Engineer: The target is a Bacillales protein annotated as a predicted transcriptional regulator with HTH and PUA-like domains, possibly just one domain of it.

Target sequence: MQNEIFISIKPVYCKKIKERKKLNEFRNYKPKNQIKRFWIYESSPTSALKYIADVSLPIEYPNKVEELADGDDRFNNGENGKYAFYIERLFQLEIPIELKELKSDFSFTPPQGFAYTSTYPNLVDFVENKIRLNRVF

Starting minibinder: QSPEERAREAREEIRENGNPTPAFVRELMERFGVDPAEFAEALKSVGELTPDQEIAVIIALEEADPDVE

Folding the sequences together gives this model.
């Protein structure tokens, strides 16, 4: 079942997620399948696959999130995406995989929106079998 | 001129540039009036860029991409 996706997140927001200053990932869309896990490519200047996050079922605007962290109030005002995915747990790849290696070794292109992990089975297999994950929270 | 034709012309200029920087690619998108999302989609249909050219385009798109918080 396709319930895991790659997404791209800017470094400033990845930092806030890691520090629990951002609790929800906000998107204008949701995949048709229920998503339980984000594989997070941190965009420029980092440009690397860096995190895996376990996420909740999304809250769809105009349903509201609890206003606890950055972006929550704007979401509740309809000004910050249509779907809010609460980030329940975060793991960091002990060795991030940089964009050059992602392209050359796995034919991976960071998605504009999302891509199911089944699109890149060799990358998924490599991370699951070769990369240690460190629990951040 | 259609968005696809503009993207094609920008891609040709990237191909001719050899080893472009992400900043050069962003300037091209602005010059040709190409929306980043349409540019990214057009590039998927033609794999004629070198790996370094593709990386420069990817980084330029990341830097141009508006983000919800």
């Amino acid at each position: 079942m396709q319930n895991e996706i790659f997404i791209s997140i800017k470094p400033v927001y990845c930092k806030k997620i890691k520090e629990r200053k951002k609790l929800n990932e906000f998107r204008n869309y949701k995949p048709k399948n229920q998503i339980k896990r984000f594989w997070i490519y941190e965009s420029s200047p980092t440009s690397a696959l860096k995190y895996i996050a376990d996420v909740s079922l999304p809250i769809e605007y105009p349903n509201k999130v609890e206003e606890l962290a950055d972006g929550d109030d704007r979401f509740n005002n309809g000004e910050n995406g249509k779907y809010a995915f609460y980030i329940e747990r975060l793991f960091q790849l002990e060795i991030p995989i940089e964009l050059k290696e992602l392209k050359s070794d796995f034919s991976f292109t960071p998605p504009q929106g999302f891509a199911y992990t089944s699109t890149y089975p060799n990358l998924v297999d490599f991370v699951e079998n070769k990369i240690r994950l460190n629990r951040v929270f | 001129q259609s968005p696809e034709e503009r993207a094609r012309e920008a891609r040709e200029e990237i191909r001719e540039n050899g080893n472009p920087t992400p900043a050069f690619v962003r300037e091209l998108m602005e010059r040709f009036g190409v929306d980043p999302a349409e540019f990214a989609e057009a590039l998927k249909s033609v794999g004629e860029l070198t790996p370094d050219q593709e990386i420069a385009v990817i980084i330029a798109l990341e830097e141009a991409d508006p983000d919800v918080e």

How does the design sit?

Analyst: The binder's fourth helix lies against the target's Leu99, Lys100 and Lys103 and reaches Tyr41 and Ser44. Its tail runs past target Lys10, Tyr13 and Phe26. All structures and binding effects here are computed, not measured.

Engineer: What does the mutant with I58V, I59M and E69R do?

Analyst: Both isoleucines touch target Leu99, and the binder's Glu69 pairs with target Arg74. Computed binding goes down, and no reliable pose emerges. Altered packing or charge reversal could be responsible.

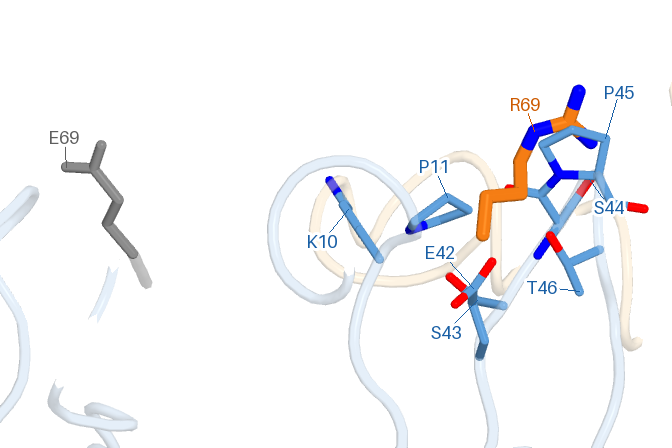
E69R overlaid on the earlier pose near target Lys10 and Ser44, with the old side chain gray, the new one orange and target residues blue. Here and below, any dashes link polar atoms that lie close in one sampled model; a bond that most other predictions lack is treated as absent in the text.

Engineer: And E62A alone?

Analyst: Binder Glu62 hydrogen-bonds to target Tyr41 and the Ser44 backbone. The mutant is a poorer predicted binder, with an uncertain placement. Alanine cannot make those bonds, which probably help anchor the helix.

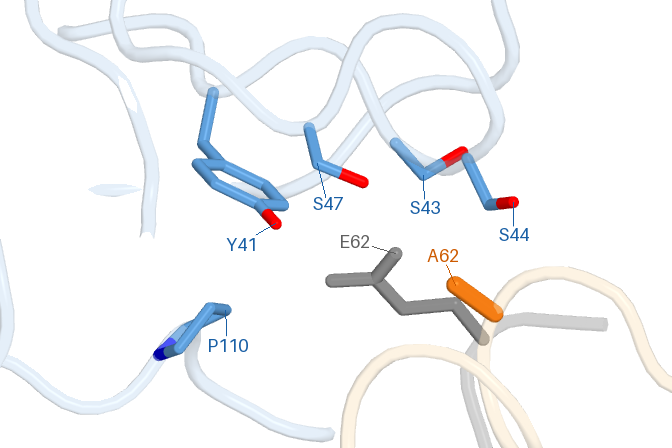
E62A overlaid on the earlier pose beside target Tyr41, Ser43 and Ser44.

Engineer: What about P51L?

Analyst: Binder Pro51, in the fourth helix, has no consistent target contact. The substitution is predicted to improve binding and joins the running best. Leucine rests against target Lys100 and Lys103, presumably on their hydrocarbon stems, and binder Asp52 gains a salt bridge to Lys100.

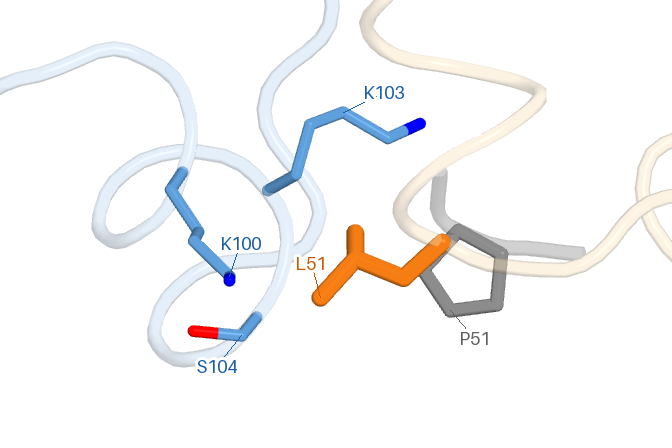
P51L with target Lys100, Lys103 and Ser104.

Engineer: How do A37F, D65T and E69S fare together?

Analyst: Binder Ala37, in the third helix, makes no regular contact. Asp65 and Glu69 bond through the backbone to target Lys10 and Lys22, respectively. Computed binding is about unchanged, so none is kept. Those bonds survive, while the phenylalanine only grazes target Gln112.

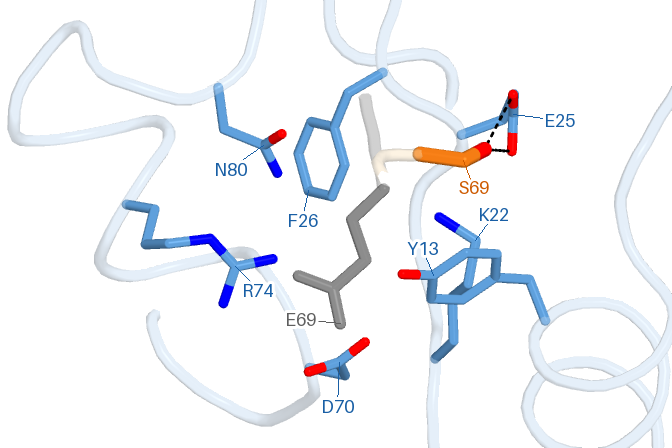
E69S near target Tyr13, Lys22 and Glu25.

Engineer: Suppose E69S comes with R11F and D67Y?

Analyst: The binder's Arg11, in the first helix, has no lasting contact, Asp67 brushes target Lys10, and Glu69 touches target Tyr13. This mutant is superior by the score and becomes the running best. Ser69 hydrogen-bonds to target Glu25, while neither new ring finds a steady partner. Serine may suit that acidic neighbor, but it brought no net gain in the previous combination, so the credit is unclear.

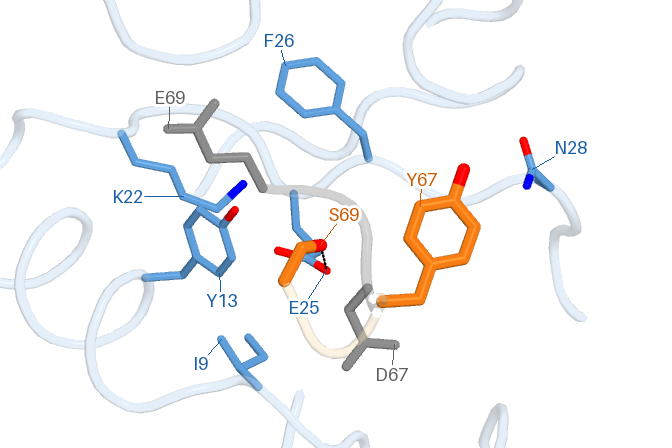
E69S and D67Y near target Tyr13, Glu25 and Phe26, with the old binder overlaid on the new pose.

Engineer: What happens with I55Y and Y67E?

Analyst: Binder Ile55 sits on target Leu99, and Tyr67 has no settled partner. The predicted effect is strongly negative, with no dependable pose. Tyrosine may be too bulky beside Leu99, though the tail substitution could contribute.

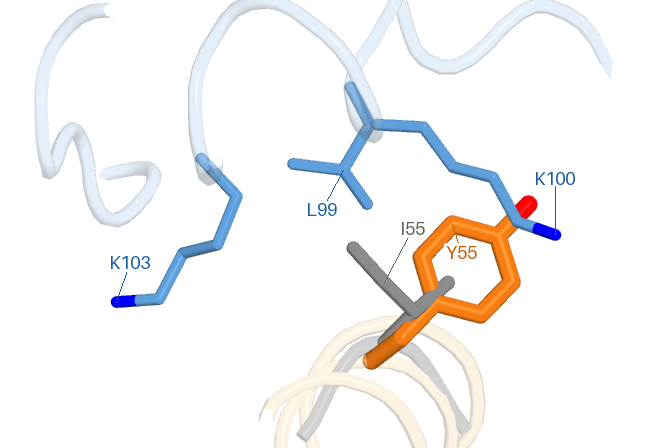
I55Y beside target Leu99, Lys100 and Lys103.

Engineer: And L51S, I55D and E62D?

Analyst: The binder's Leu51 covers target Lys100, Lys103 and Ser104, Ile55 meets Leu99, and Glu62 now also bonds to target Ser47. Computed binding drops sharply, leaving the placement unresolved. Losing two hydrophobic side chains while shortening the acid plausibly weakens both ends of the helix.

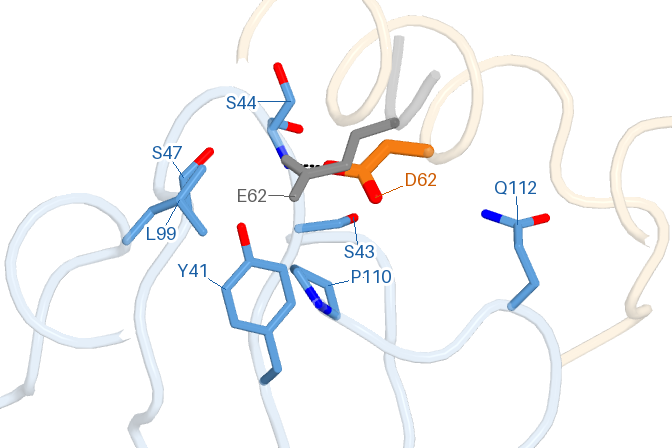
E62D among target Tyr41, Ser44 and Ser47.

Engineer: What does D52R do?

Analyst: Binder Asp52 forms the salt bridge with target Lys100. The mutant is a much poorer predicted binder and has no trustworthy pose. Arginine likely turns attraction into repulsion.

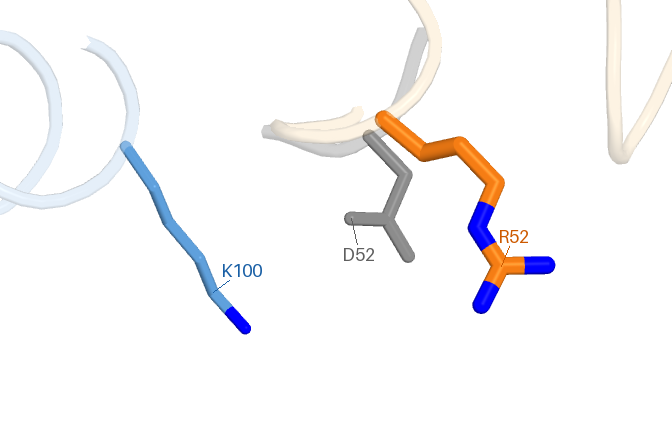
D52R beside target Lys100.

Engineer: How about E54W?

Analyst: Binder Glu54 lies against target Lys103 and pairs with its charge. Tryptophan is predicted to impair binding severely, and the complex is left uncertain. A large neutral ring apparently cannot replace that pairing.

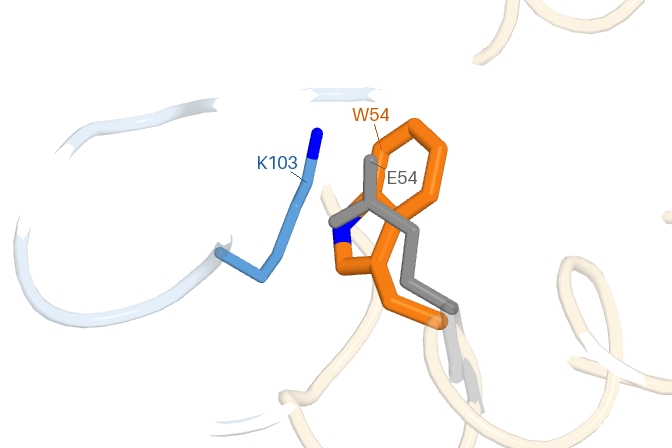
E54W overlaid on the earlier pose next to target Lys103.

Engineer: What about E54S with E62D and Y67F?

Analyst: The two binder glutamates hold target Lys103 and the Tyr41 site, while Tyr67 remains unattached. The result is inferior by the score. Ser54 hardly reaches Lys103, Phe67 makes only glancing contacts, and Asp52 loses its salt bridge. Asp62 keeps the bond to the target's Ser44 backbone but loses Tyr41 and Ser47, suggesting it is too short.

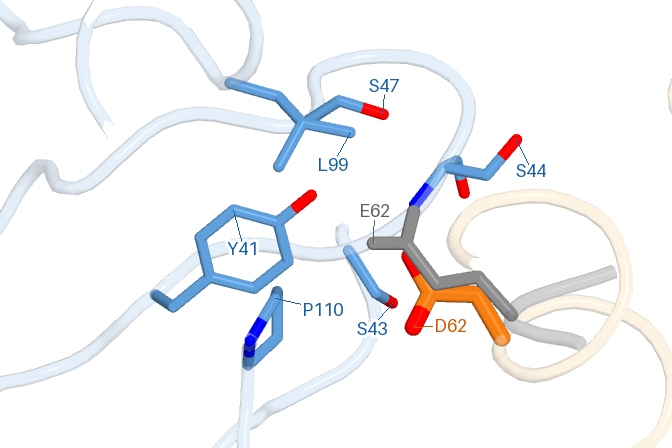
E62D with target Tyr41, Ser43, Ser44 and Ser47.

Engineer: And E54F with V68N?

Analyst: Binder Glu54 pairs with target Lys103, and Val68 in the tail nestles against target Ile9 and Lys10. Computed binding goes down steeply, without a credible pose. A salt bridge and a hydrophobic contact are both at stake, and either could matter.

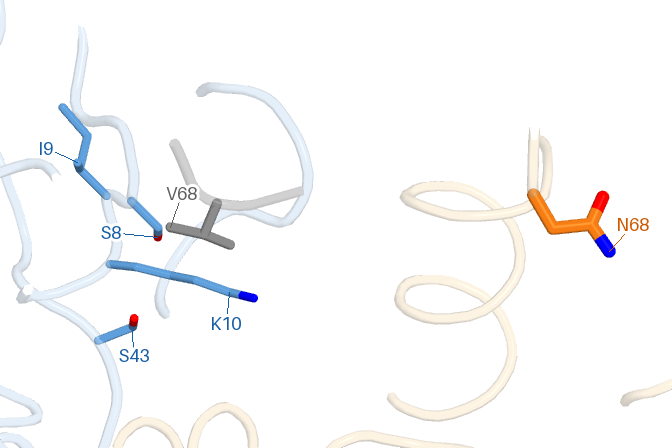
V68N overlaid on the earlier pose near target Ser8, Ile9 and Lys10.

Engineer: How does E54T do with Y67L?

Analyst: Of these binder residues, only Glu54 has a steady partner, target Lys103. The predicted effect is heavily negative, and no clear pose forms. The missing charge is a suspect, although leucine's share is unknown.

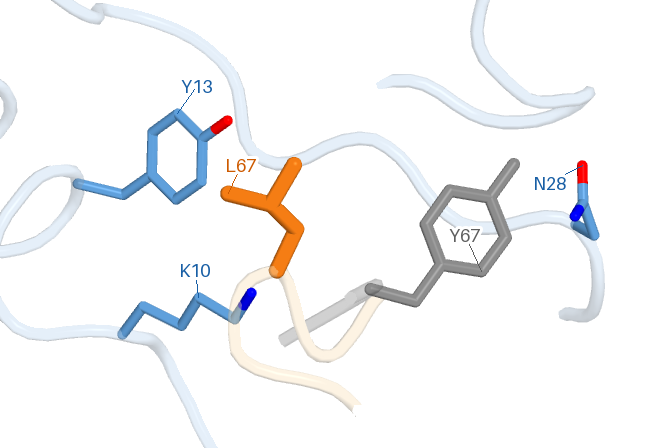
Y67L overlaid on the earlier pose near target Lys10, Tyr13 and Asn28.

Engineer: What of E54Q, I58M and I59V?

Analyst: Beside Glu54's salt bridge, binder Ile58 touches target Leu99 and Pro110, and Ile59 touches Leu99. This mutant is far inferior by the score, with its position in doubt. Glutamine keeps glutamate's size without its charge, but reshaped packing could also explain the loss.

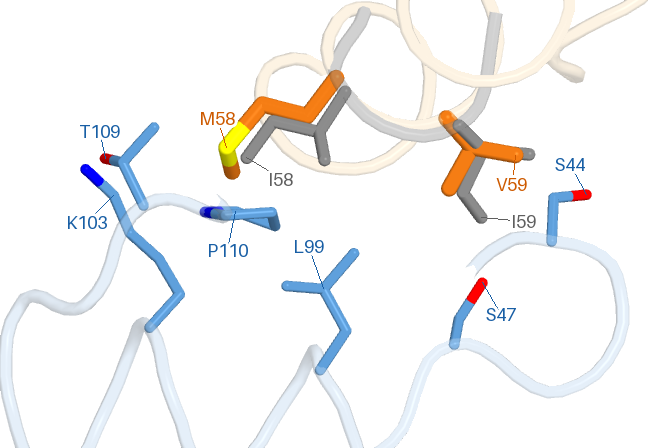
I58M and I59V near target Leu99, Thr109 and Pro110.

Engineer: What do L61I and D65T do?

Analyst: Binder Leu61, in the fourth helix, has no stable target contact, and Asp65 makes the backbone bond to target Lys10. Computed binding goes up greatly, and both enter the running best. Each new residue only skims target Gln112, which hardly explains the gain. The effect may be indirect, since binder Ile58 now meets target Thr109 and Tyr67 settles on target Ser8 and Lys10. Neither substitution is tested alone.

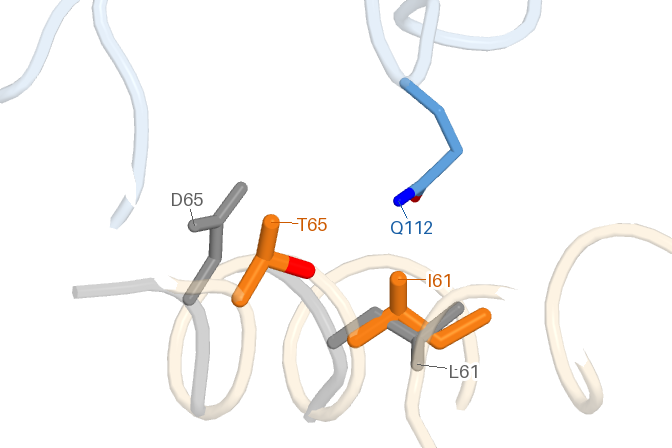
D65T and L61I beside target Gln112.

Engineer: And L51N, I55Y and E62A?

Analyst: Binder Leu51 and Ile55 cover the target's Leu99 to Ser104 patch, while Glu62 bonds to Tyr41, Ser44 and Ser47. The combination is predicted to impair binding badly and yields no convincing pose. Alanine at 62 was already unfavorable alone, and the other two may add to that.

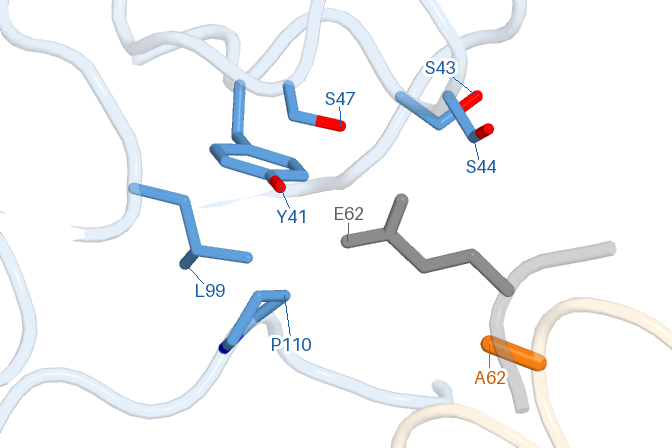
E62A among target Tyr41, Ser44 and Ser47.

Engineer: What about E62T with Y67F?

Analyst: Binder Glu62 holds that same network, and Tyr67 lies on target Ser8 and Lys10. This is a far poorer predicted binder. Thr62 merely brushes target Ser43, and Phe67 contacts target Lys10 and Tyr13. New contacts appear elsewhere but apparently cannot offset the lost hydrogen bonds.

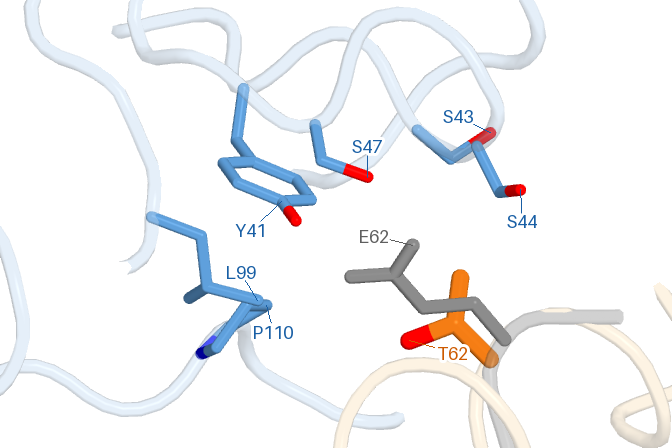
E62T near target Tyr41, Ser43 and Ser47.

Engineer: And S69L?

Analyst: Binder Ser69 touches target Tyr13 and bonds to Glu25 and, through the backbone, Lys22. The predicted effect is negative. Leucine moves to target Phe26 and Asn80, while binder Val68 loses Phe26 and Tyr67 loses Ser8. Without the hydroxyl, the tail seems to shift.

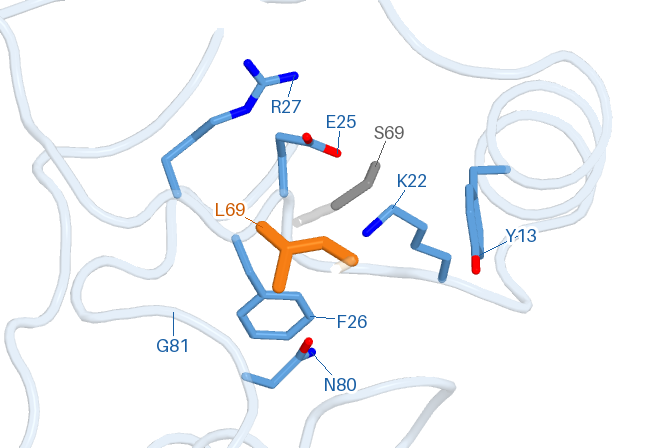
S69L near target Glu25, Phe26 and Asn80.

Engineer: Which design is best overall?

Analyst: The one carrying R11F, P51L, L61I, D65T, D67Y and E69S. It is a much better predicted binder than the start, with a confidently modelled interface.

Final sequence: QSPEERAREAFEEIRENGNPTPAFVRELMERFGVDPAEFAEALKSVGELTLDQEIAVIIAIEEATPYVS

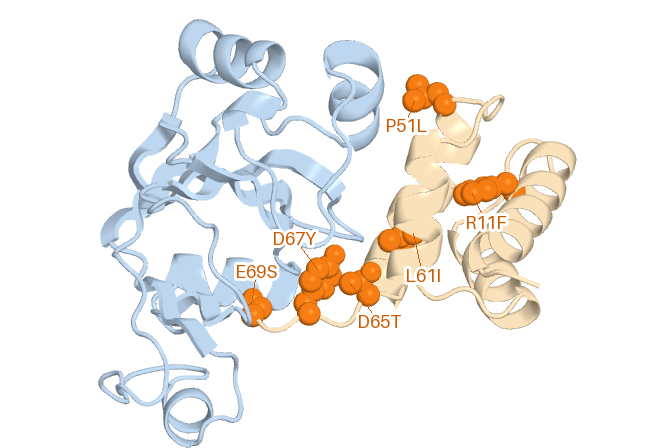
The final complex, with the target pale blue, the binder pale orange and side chains that differ from the start as orange spheres.

Engineer: So what does this target want?

Analyst: The predictions favor glutamate at binder position 62, long enough to reach target Tyr41, Ser44 and Ser47. They favor acids at 52 and 54 by target Lys100 and Lys103, although the Glu54 bridge is not among the final design's contacts. Leucine suits 51, and isoleucines at 55 and 58 suit target Leu99, though those two were changed only in combinations. Ile61 and Thr65 are favored as a pair. In the tail, the best design puts Tyr67 on target Ser8 and Lys10, Val68 on Phe26, and a small polar Ser69 by Glu25.

The predictions argue against shortening 62, reversing the charge at 52, removing it at 54, or placing leucine at 69, and more tentatively against tyrosine or aspartate at 55.